Scientist: An exposed phenylalanine sits at the heart of this site on a NIPSNAP family protein from Acinetobacter, and a nanobody is modelled around it.

The target sequence is: MIYQLRIYTLKSKEAAQTYLKIWEKHVESLSKFNIKTHAVYLDQATECQVIALVSYEDRSDPNEVTKQYMNSSEFHKDMKGFDFSNFINVEEKILIESSFKLSN

The starting nanobody is: EVQLVESGGGLVQAGGSLRLSCAASGFTLDDNLKYWYRQAPGKEREWVAAIVNDTYPEYADSVKGRFTISRDNSKNTVYLQMNSLKPEDTAVYYCNVVEIQPGLKFEQYWGQGTQVTVSS

Modelled complex:
């Protein structure tokens, strides 16, 4: 799998909490595009960052699959009522999986 | 230069209709996310309607059944048809377009707004 860390910086704690709740919907909607969600967190220090770990199928193009997802009715329904001006910044990193495996 | 220009606002009596237009220049609306917002005096900006490509639109509960968002690709324009207008619909209406870019980036564009006033 191709792993990706996503860091969404929101303008306020309230915007971040709202976006964190939206991620409950994103978990299901992303899966319809073969994007698996492994974890979703809120940054403890500021509470203004939502952090997600996702993965794509091997040989996928993450940018193309994400563009298809973000143009979909599934994404649009998830984002209903959410103002995109709440986003200050979005960072992402494509990750190389380590050679060891985690149990549990 | 990327530009969004709203038009079609004005004064109308309660129960009347208006059609707002948002014409885009400098980019194509096709794959971009398209929204209408409104802001009444002394209130926070409120999301009103959204359309994604050619799929069905979404509406705020307060306008559902009365407002219709649509687009015309040949004119690079998004519309808001507002029927059965009420005094509480009085606001400045803004067009917002979000352009999706690689790496989870996006750009937002806003028009300057068009005033809608509904008299009782």
């Amino acid at each position: 799998m191709i792993y990706q860390l996503r860091i969404y910086t929101l303008k306020s704690k309230e915007a971040a909490q709202t976006y964190l709740k939206i991620w409950e919907k994103h978990v299901e909607s992303l899966s319809k595009f073969n994007i698996k969600t492994h974890a979703v967190y809120l940054d403890q220090a500021t509470e203004c960052q939502v952090i997600a770990l996702v993965s794509y199928e091997d040989r996928s193009d993450p940018n193309e699959v994400t563009k298809q997802y973000m143009n979909s009715s599934e994404f649009h329904k998830d984002m209903k009522g959410f103002d995109f001006s709440n986003f200050i910044n979005v960072e992402e990193k494509i990750l190389i999986e380590s050679s060891f495996k985690l149990s549990n | 230069e990327v530009q969004l220009v709203e038009s079609g606002g004005g004064l109308v009596q309660a129960g009347g209709s208006l059609r707002l237009s948002c014409a885009a220049s400098g980019f194509t609306l096709d794959d971009n996310l398209k929204y209408w917002y409104r802001q009444a005096p002394g209130k926070e900006r409120e999301w009103v309607a959204a359309i994604v490509n050619d799929t069905y639109p979404e509406y705020a509960d307060s306008v559902k059944g009365r407002f219709t968002i649509s687009r015309d690709n040949s004119k690079n324009t998004v519309y808001l048809q507002m029927n059965s207008l009420k005094p509480e619909d009085t606001a400045v209406y803004y067009c917002n377009v979000v352009e999706i870019q690689p790496g989870l980036k996006f750009e937002q564009y806003w028009g300057q707004g068009t005033q809608v006033t509904v008299s009782s």

How should I read the results?

Colleague: Every structure and outcome here is a computed prediction of binding, with no assay behind it. Numbering runs sequentially along each chain, without an antibody scheme. That phenylalanine is target Phe84, surrounded by nanobody Leu33, Tyr35, Val98, Phe106 and Gln108. Mutations are always in the nanobody, and each design is compared with the working design, the best so far.

Scientist: What about Tyr35 to Asp in CDR1 with Val52 to Tyr in CDR2? Tyr35 rests on target Phe84, and Val52 on target Asn71 and His76.

Colleague: The ranking holds level, so the start remains our working design. Asp35 makes no lasting contact, while Tyr52 keeps valine's partners. The mutations could be harmless or could offset each other.

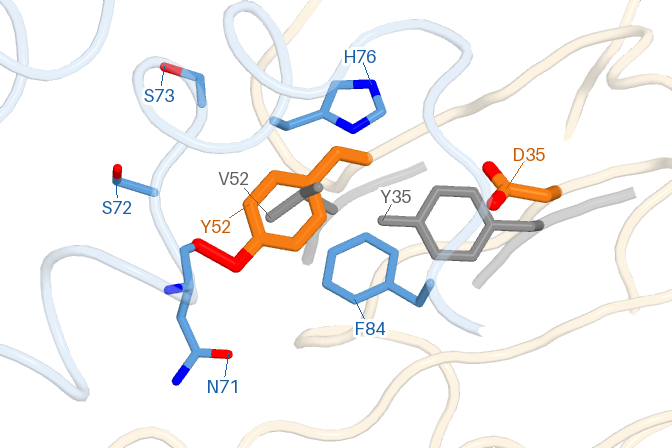
Tyr35 to Asp and Val52 to Tyr near target Asn71, His76 and Phe84, with old side chains gray, new ones orange and target residues blue. These views use one predicted model apiece and draw its polar contacts as dashes; a bond that most other predictions lack is treated as absent in the text.

Scientist: And Ile51 to Leu, at a CDR2 position with no regular target contact?

Colleague: There is no predicted change. Leucine stays off the target too, so swapping these similar side chains probably matters little.

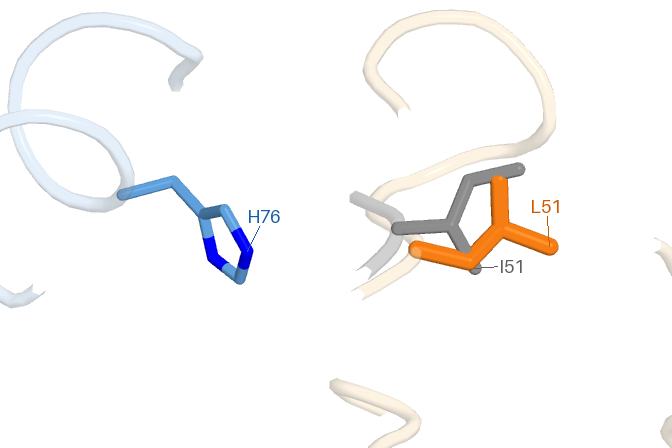
Ile51 to Leu, with target His76.

Scientist: Leu33 in CDR1 lies against target Phe84. What happens with Leu33 to Phe, plus Val52 to Ile beside target Asn71 and His76?

Colleague: That ranks lower. Phe33 adds target Met70, Asn71 and Phe75, but Ile52 keeps only His76, and nanobody Tyr59 loses its backbone hydrogen bond to target Lys80. The added bulk may displace neighbouring contacts, though either mutation could be responsible.

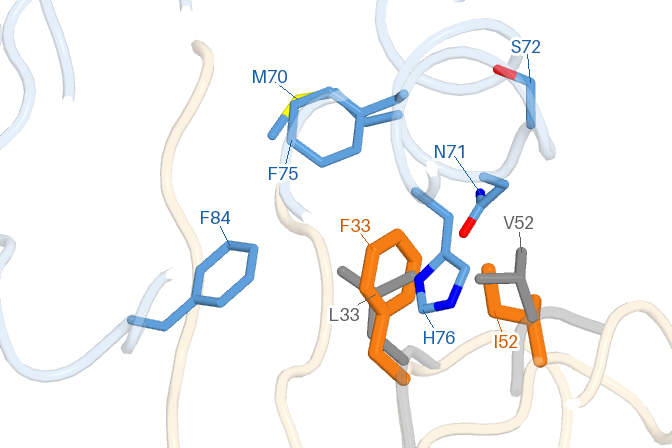
Leu33 to Phe and Val52 to Ile, with target Met70, Asn71, Phe75, His76 and Phe84.

Scientist: Ala50 in CDR2 has no steady partner. How does Ala50 to Gln fare?

Colleague: It ranks about the same. Gln50 hydrogen-bonds to the backbone of target His76, while bonds from nanobody Tyr59 to target Lys80 and from nanobody Gln108 to the target Phe84 backbone disappear. These may cancel out.

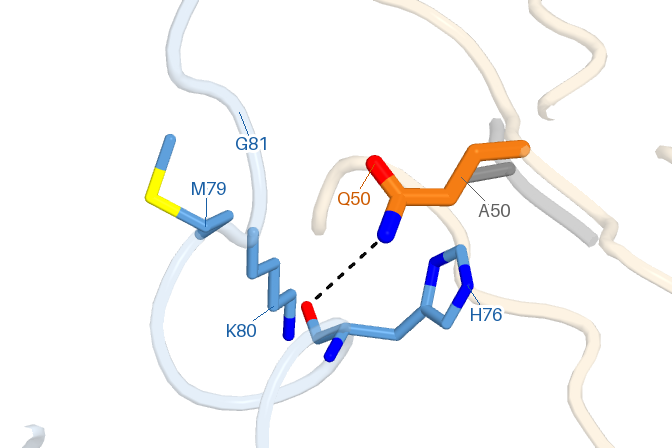
Ala50 to Gln, with target His76, Met79, Lys80 and Gly81.

Scientist: What of Gln101 to Leu in CDR3, where the glutamine makes no consistent contact?

Colleague: It brings a predicted gain and enters the working design. Leu101 also stays clear of the target. Nanobody Glu58 now meets target His76, but that also happens with Ile51 to Leu, without benefit, so the contacts don't explain this result.

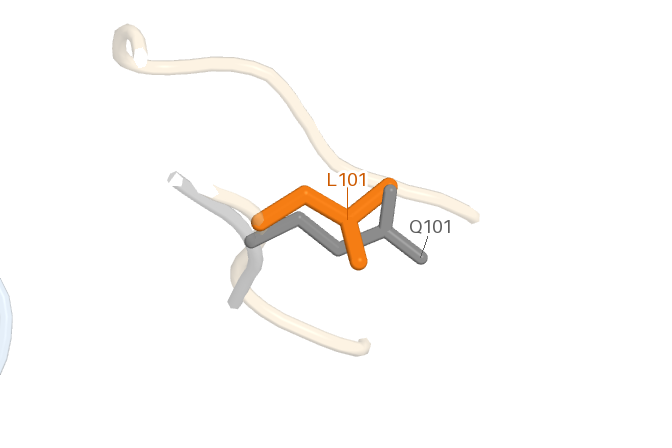
Gln101 to Leu, with no target residue near enough to draw.

Scientist: Take Glu58 to Asp in CDR2 with Leu104 to Pro in CDR3. Glu58 touches target His76, and Leu104 touches target Arg6, Thr66, Val90 and Glu92.

Colleague: This ranks higher, and both are carried forward. Asp58 stays against His76, hydrogen-bonds to it and forms a salt bridge with target Lys80. Pro104 keeps its predecessor's partners except Thr66. The shorter acid may place its charge better, and proline may stiffen the loop, but their contributions can't be separated.

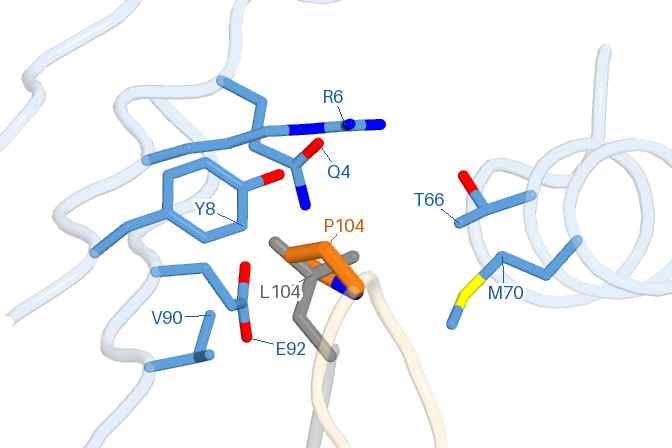
Leu104 to Pro, with target Arg6, Thr66, Val90 and Glu92.

Scientist: The backbone of Gly103 hydrogen-bonds to target Asn63, and Pro104 sits on target Arg6, Val90 and Glu92. Suppose we have Gly103 to His and Pro104 to Arg?

Colleague: The result is a predicted loss. His103 keeps the backbone bond and adds a hydrogen bond to Glu92. Arg104 bonds to target Thr66, but leaves Val90 and brings its positive charge close to Arg6. Repulsion could contribute, as could replacing the glycine and proline that shape the loop.

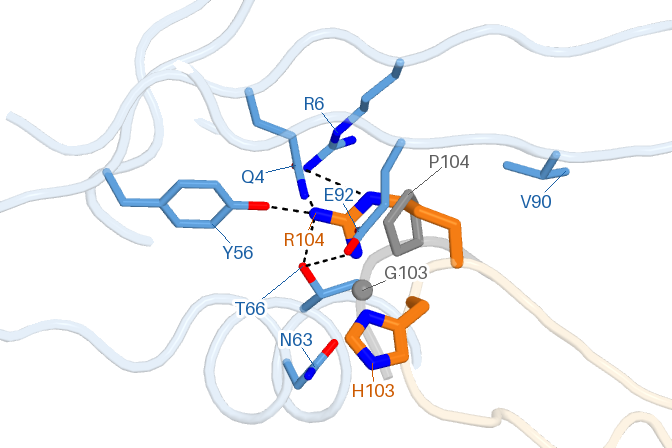
Gly103 to His and Pro104 to Arg, with target Arg6, Asn63, Thr66, Val90 and Glu92.

Scientist: Asp31 in CDR1 only grazes target Asn71. What does Asp31 to Met do?

Colleague: The ranking is essentially unmoved. Methionine merely brushes Asn71 as well, suggesting that the charge matters little at this edge.

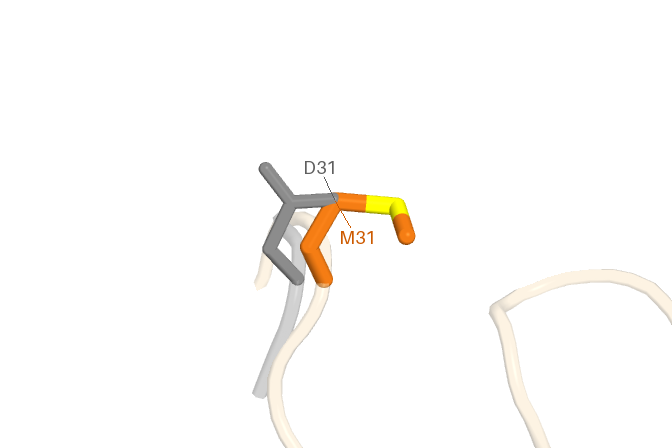
Asp31 to Met, with no target residue close enough to show.

Scientist: And Asn53 to Ser in CDR2? That asparagine also just skims target Asn71.

Colleague: Neither gain nor loss is predicted. The shorter serine has no steady contact, and there was probably little to give up.

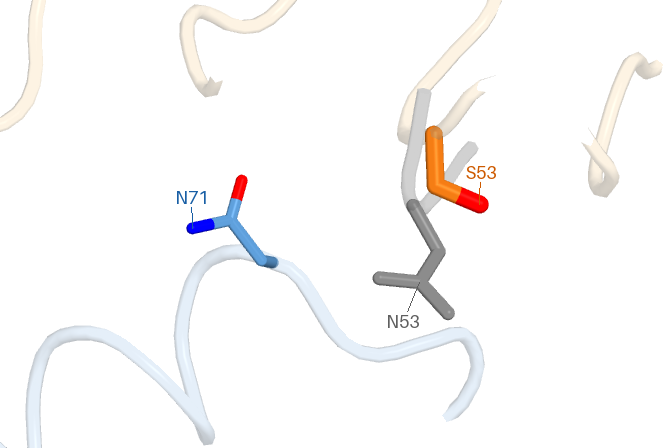
Asn53 to Ser, with target Asn71.

Scientist: Gln108 in CDR3 leans on target Phe84 and hydrogen-bonds to the backbone of Phe84 and Ser85. How about Gln108 to Asn?

Colleague: That ranks higher and becomes the working design. Asn108 still lies on Phe84 and hydrogen-bonds to Ser85. Nanobody Trp110 replaces nanobody Arg45 in bonding to Ser85, nanobody Leu33 returns to Phe84, and the nanobody Asp31 backbone bonds to target Asn71. A shorter amide may let the surfaces settle together better.

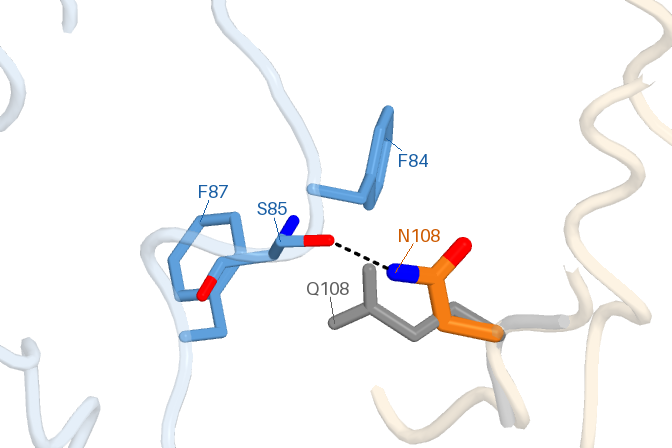
Gln108 to Asn, with target Phe84, Ser85 and Phe87.

Scientist: In CDR3, Val98 touches target Phe84, and Phe106 covers target Phe84, Phe87 and Val90. What comes of Val98 to Phe with Phe106 to Met?

Colleague: A large predicted loss follows. Phe98 adds target Met70 and Phe75, while Met106 adds target Tyr8 and Met70 but leaves Phe84. Nanobody Asn108 also loses its bond to target Ser85. Crowding at 98 or losing the ring at 106 might disturb the fit, even with more target residues touched.

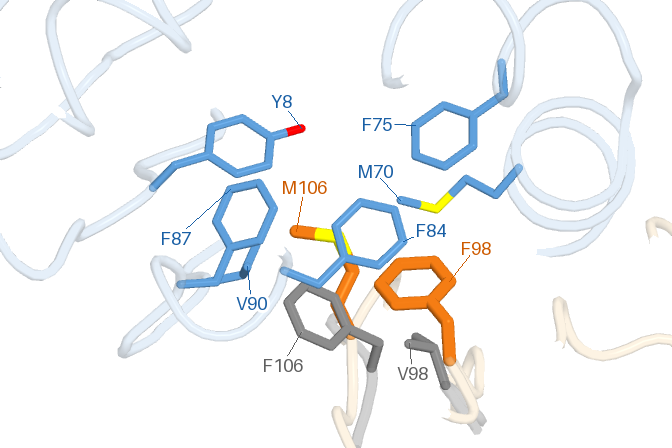
Val98 to Phe and Phe106 to Met, with target Tyr8, Met70, Phe75, Phe84, Phe87 and Val90.

Scientist: Pro102 in CDR3 rests against target Asn63. What about Pro102 to Tyr?

Colleague: It ranks level with the working design. Tyrosine also touches Asn63, and its larger ring finds no new partner, so this spot seems to have room to spare.

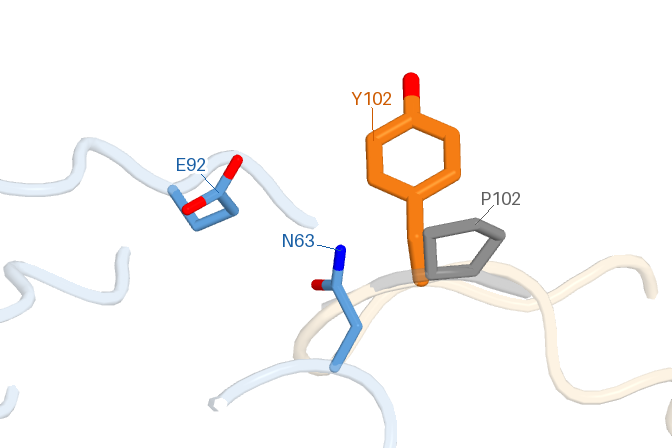
Pro102 to Tyr, with target Asn63 and Glu92.

Scientist: Then consider Pro102 to Leu, again by target Asn63, with Asn108 to His. Asn108 contacts target Phe84 and Ser85.

Colleague: The design ranks far lower. Leu102 keeps Asn63. His108 presses on Phe84 and Ser85, trading its Ser85 hydrogen bond for bonds to the target backbone at Phe84 and Phe87. Since 102 tolerates tyrosine, I suspect the histidine ring fits poorly, but it isn't tested alone.

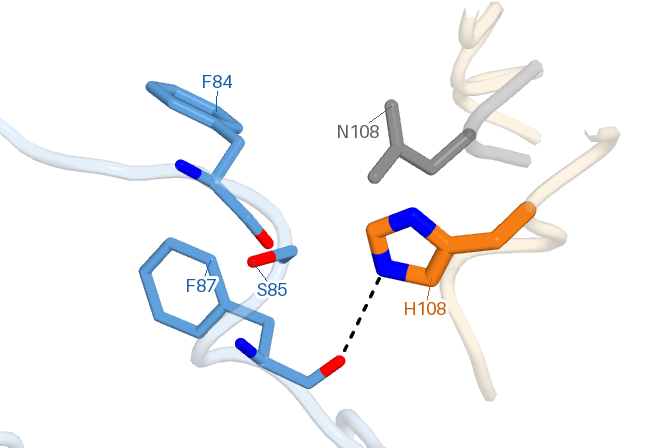
Asn108 to His, with target Phe84, Ser85 and Phe87.

Scientist: What happens with Phe106 to Glu, where the ring meets target Phe84, Phe87 and Val90?

Colleague: The predicted loss is large. Glu106 retains only Phe84. A charged side chain is costly to strip of water and probably can't replace an aromatic ring on this hydrophobic patch.

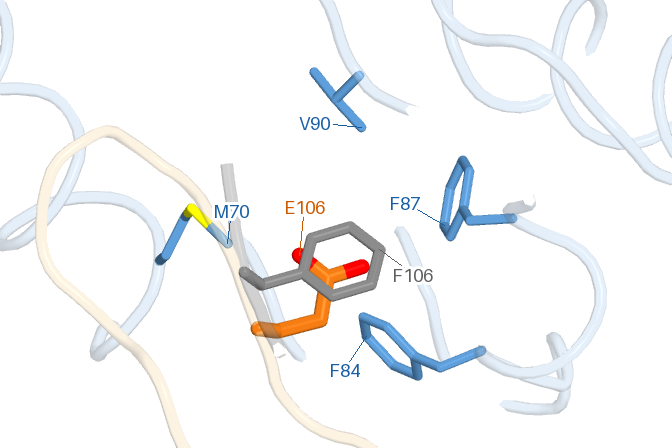
Phe106 to Glu, with target Met70, Phe84, Phe87 and Val90.

Scientist: Val52 now touches just target His76. How does Val52 to Thr compare?

Colleague: It ranks lower. Thr52 leaves His76 for target Asn71, hydrogen-bonding to its backbone, and nanobody Trp47 loses touch with target Gly81. The hydroxyl's new bond apparently doesn't repay the lost packing.

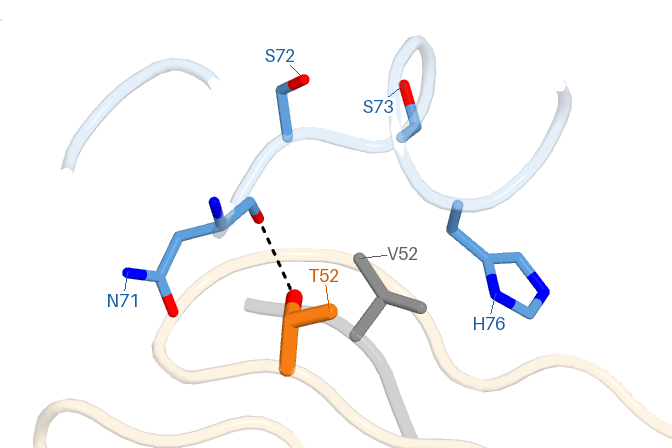
Val52 to Thr, with target Asn71, Ser72, Ser73 and His76.

Scientist: And Asp31 to Asn, now that this residue bonds to target Asn71 through its backbone?

Colleague: The prediction stays about the same. Asn31 keeps that bond, as one would expect when it doesn't use the side chain.

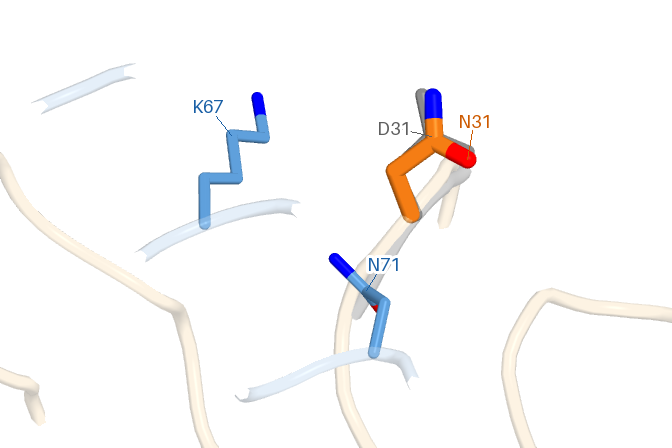
Asp31 to Asn, with target Lys67 and Asn71.

Scientist: What about Asp31 to Leu, at that same link to target Asn71, with Pro104 to Tyr over target Arg6, Val90 and Glu92?

Colleague: Together they give a predicted loss. Leu31 keeps the backbone bond. Tyr104 stays on Arg6 but abandons Val90 and Glu92 for target Tyr8, Thr66 and Met70. Position 31 tolerates other swaps, so the bulky tyrosine is the likelier cause, though it isn't isolated.

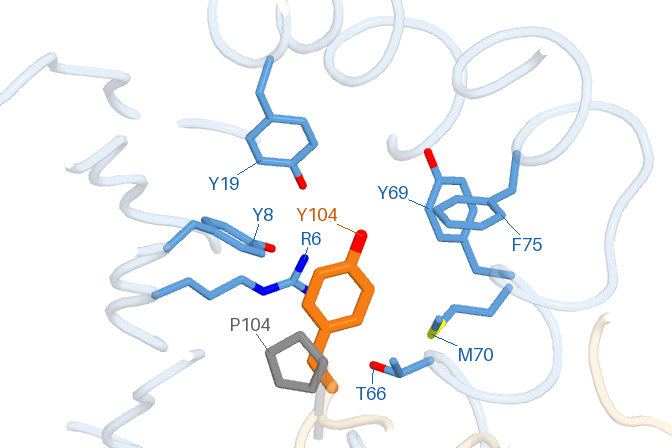
Pro104 to Tyr, with target Arg6, Tyr8, Thr66 and Met70.

Scientist: And Val52 to Leu, where valine meets target His76?

Colleague: This one ranks lower. Leu52 keeps His76, but nanobody Trp47 loses target Gly81, as it does with threonine. Valine may seat this region best, though size alone can't explain it, since the design with Tyr52 and Asp35 holds level.

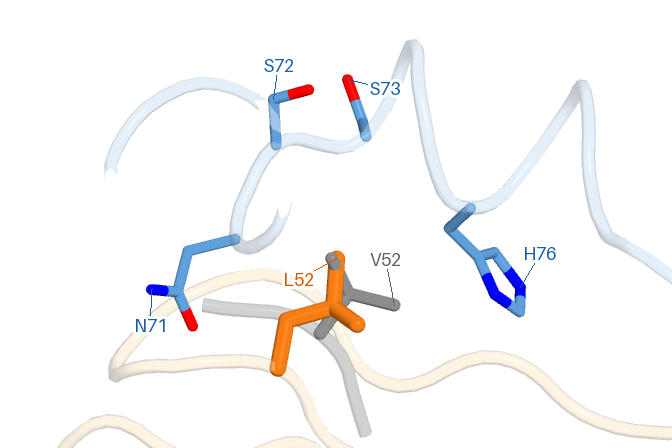
Val52 to Leu, with target Asn71, Ser72, Ser73 and His76.

Scientist: Which design comes out best overall?

Colleague: The one combining Glu58 to Asp, Gln101 to Leu, Leu104 to Pro and Gln108 to Asn. It ranks far higher than the start, with a confidently predicted interface.

Its sequence is: EVQLVESGGGLVQAGGSLRLSCAASGFTLDDNLKYWYRQAPGKEREWVAAIVNDTYPDYADSVKGRFTISRDNSKNTVYLQMNSLKPEDTAVYYCNVVEILPGPKFENYWGQGTQVTVSS

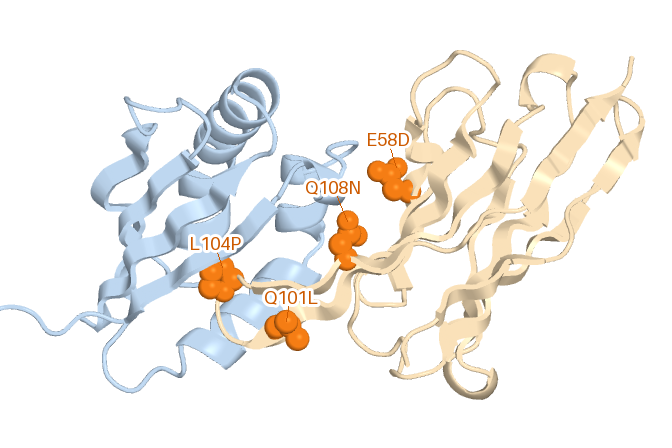
The final complex, with the target pale blue, the nanobody pale orange and side chains that differ from the start as orange spheres.

Scientist: So what does this target want from a binder?

Colleague: The predictions favor a hydrophobic surround for target Phe84, built from nanobody Leu33, Tyr35, Val98 and especially aromatic Phe106, which also covers target Phe87 and Val90. Alongside, nanobody Arg45 forms a salt bridge with target Asp83, and a short amide at nanobody 108 suits target Ser85.

Facing target His76, they favor valine at nanobody 52. Aspartate at nanobody 58, reaching target Lys80, and compact proline at nanobody 104, on the target's strands, are favored as a pair. Leu101 helps without direct contact, while nanobody positions 31, 51, 53 and 102 look tolerant.

Avoid an acid at 106, and threonine or leucine at 52. Be wary of arginine near target Arg6 and of new aromatic rings at nanobody 33, 98, 104 or 108, although those warnings come from paired mutations. Extra contacts alone don't bring a predicted gain.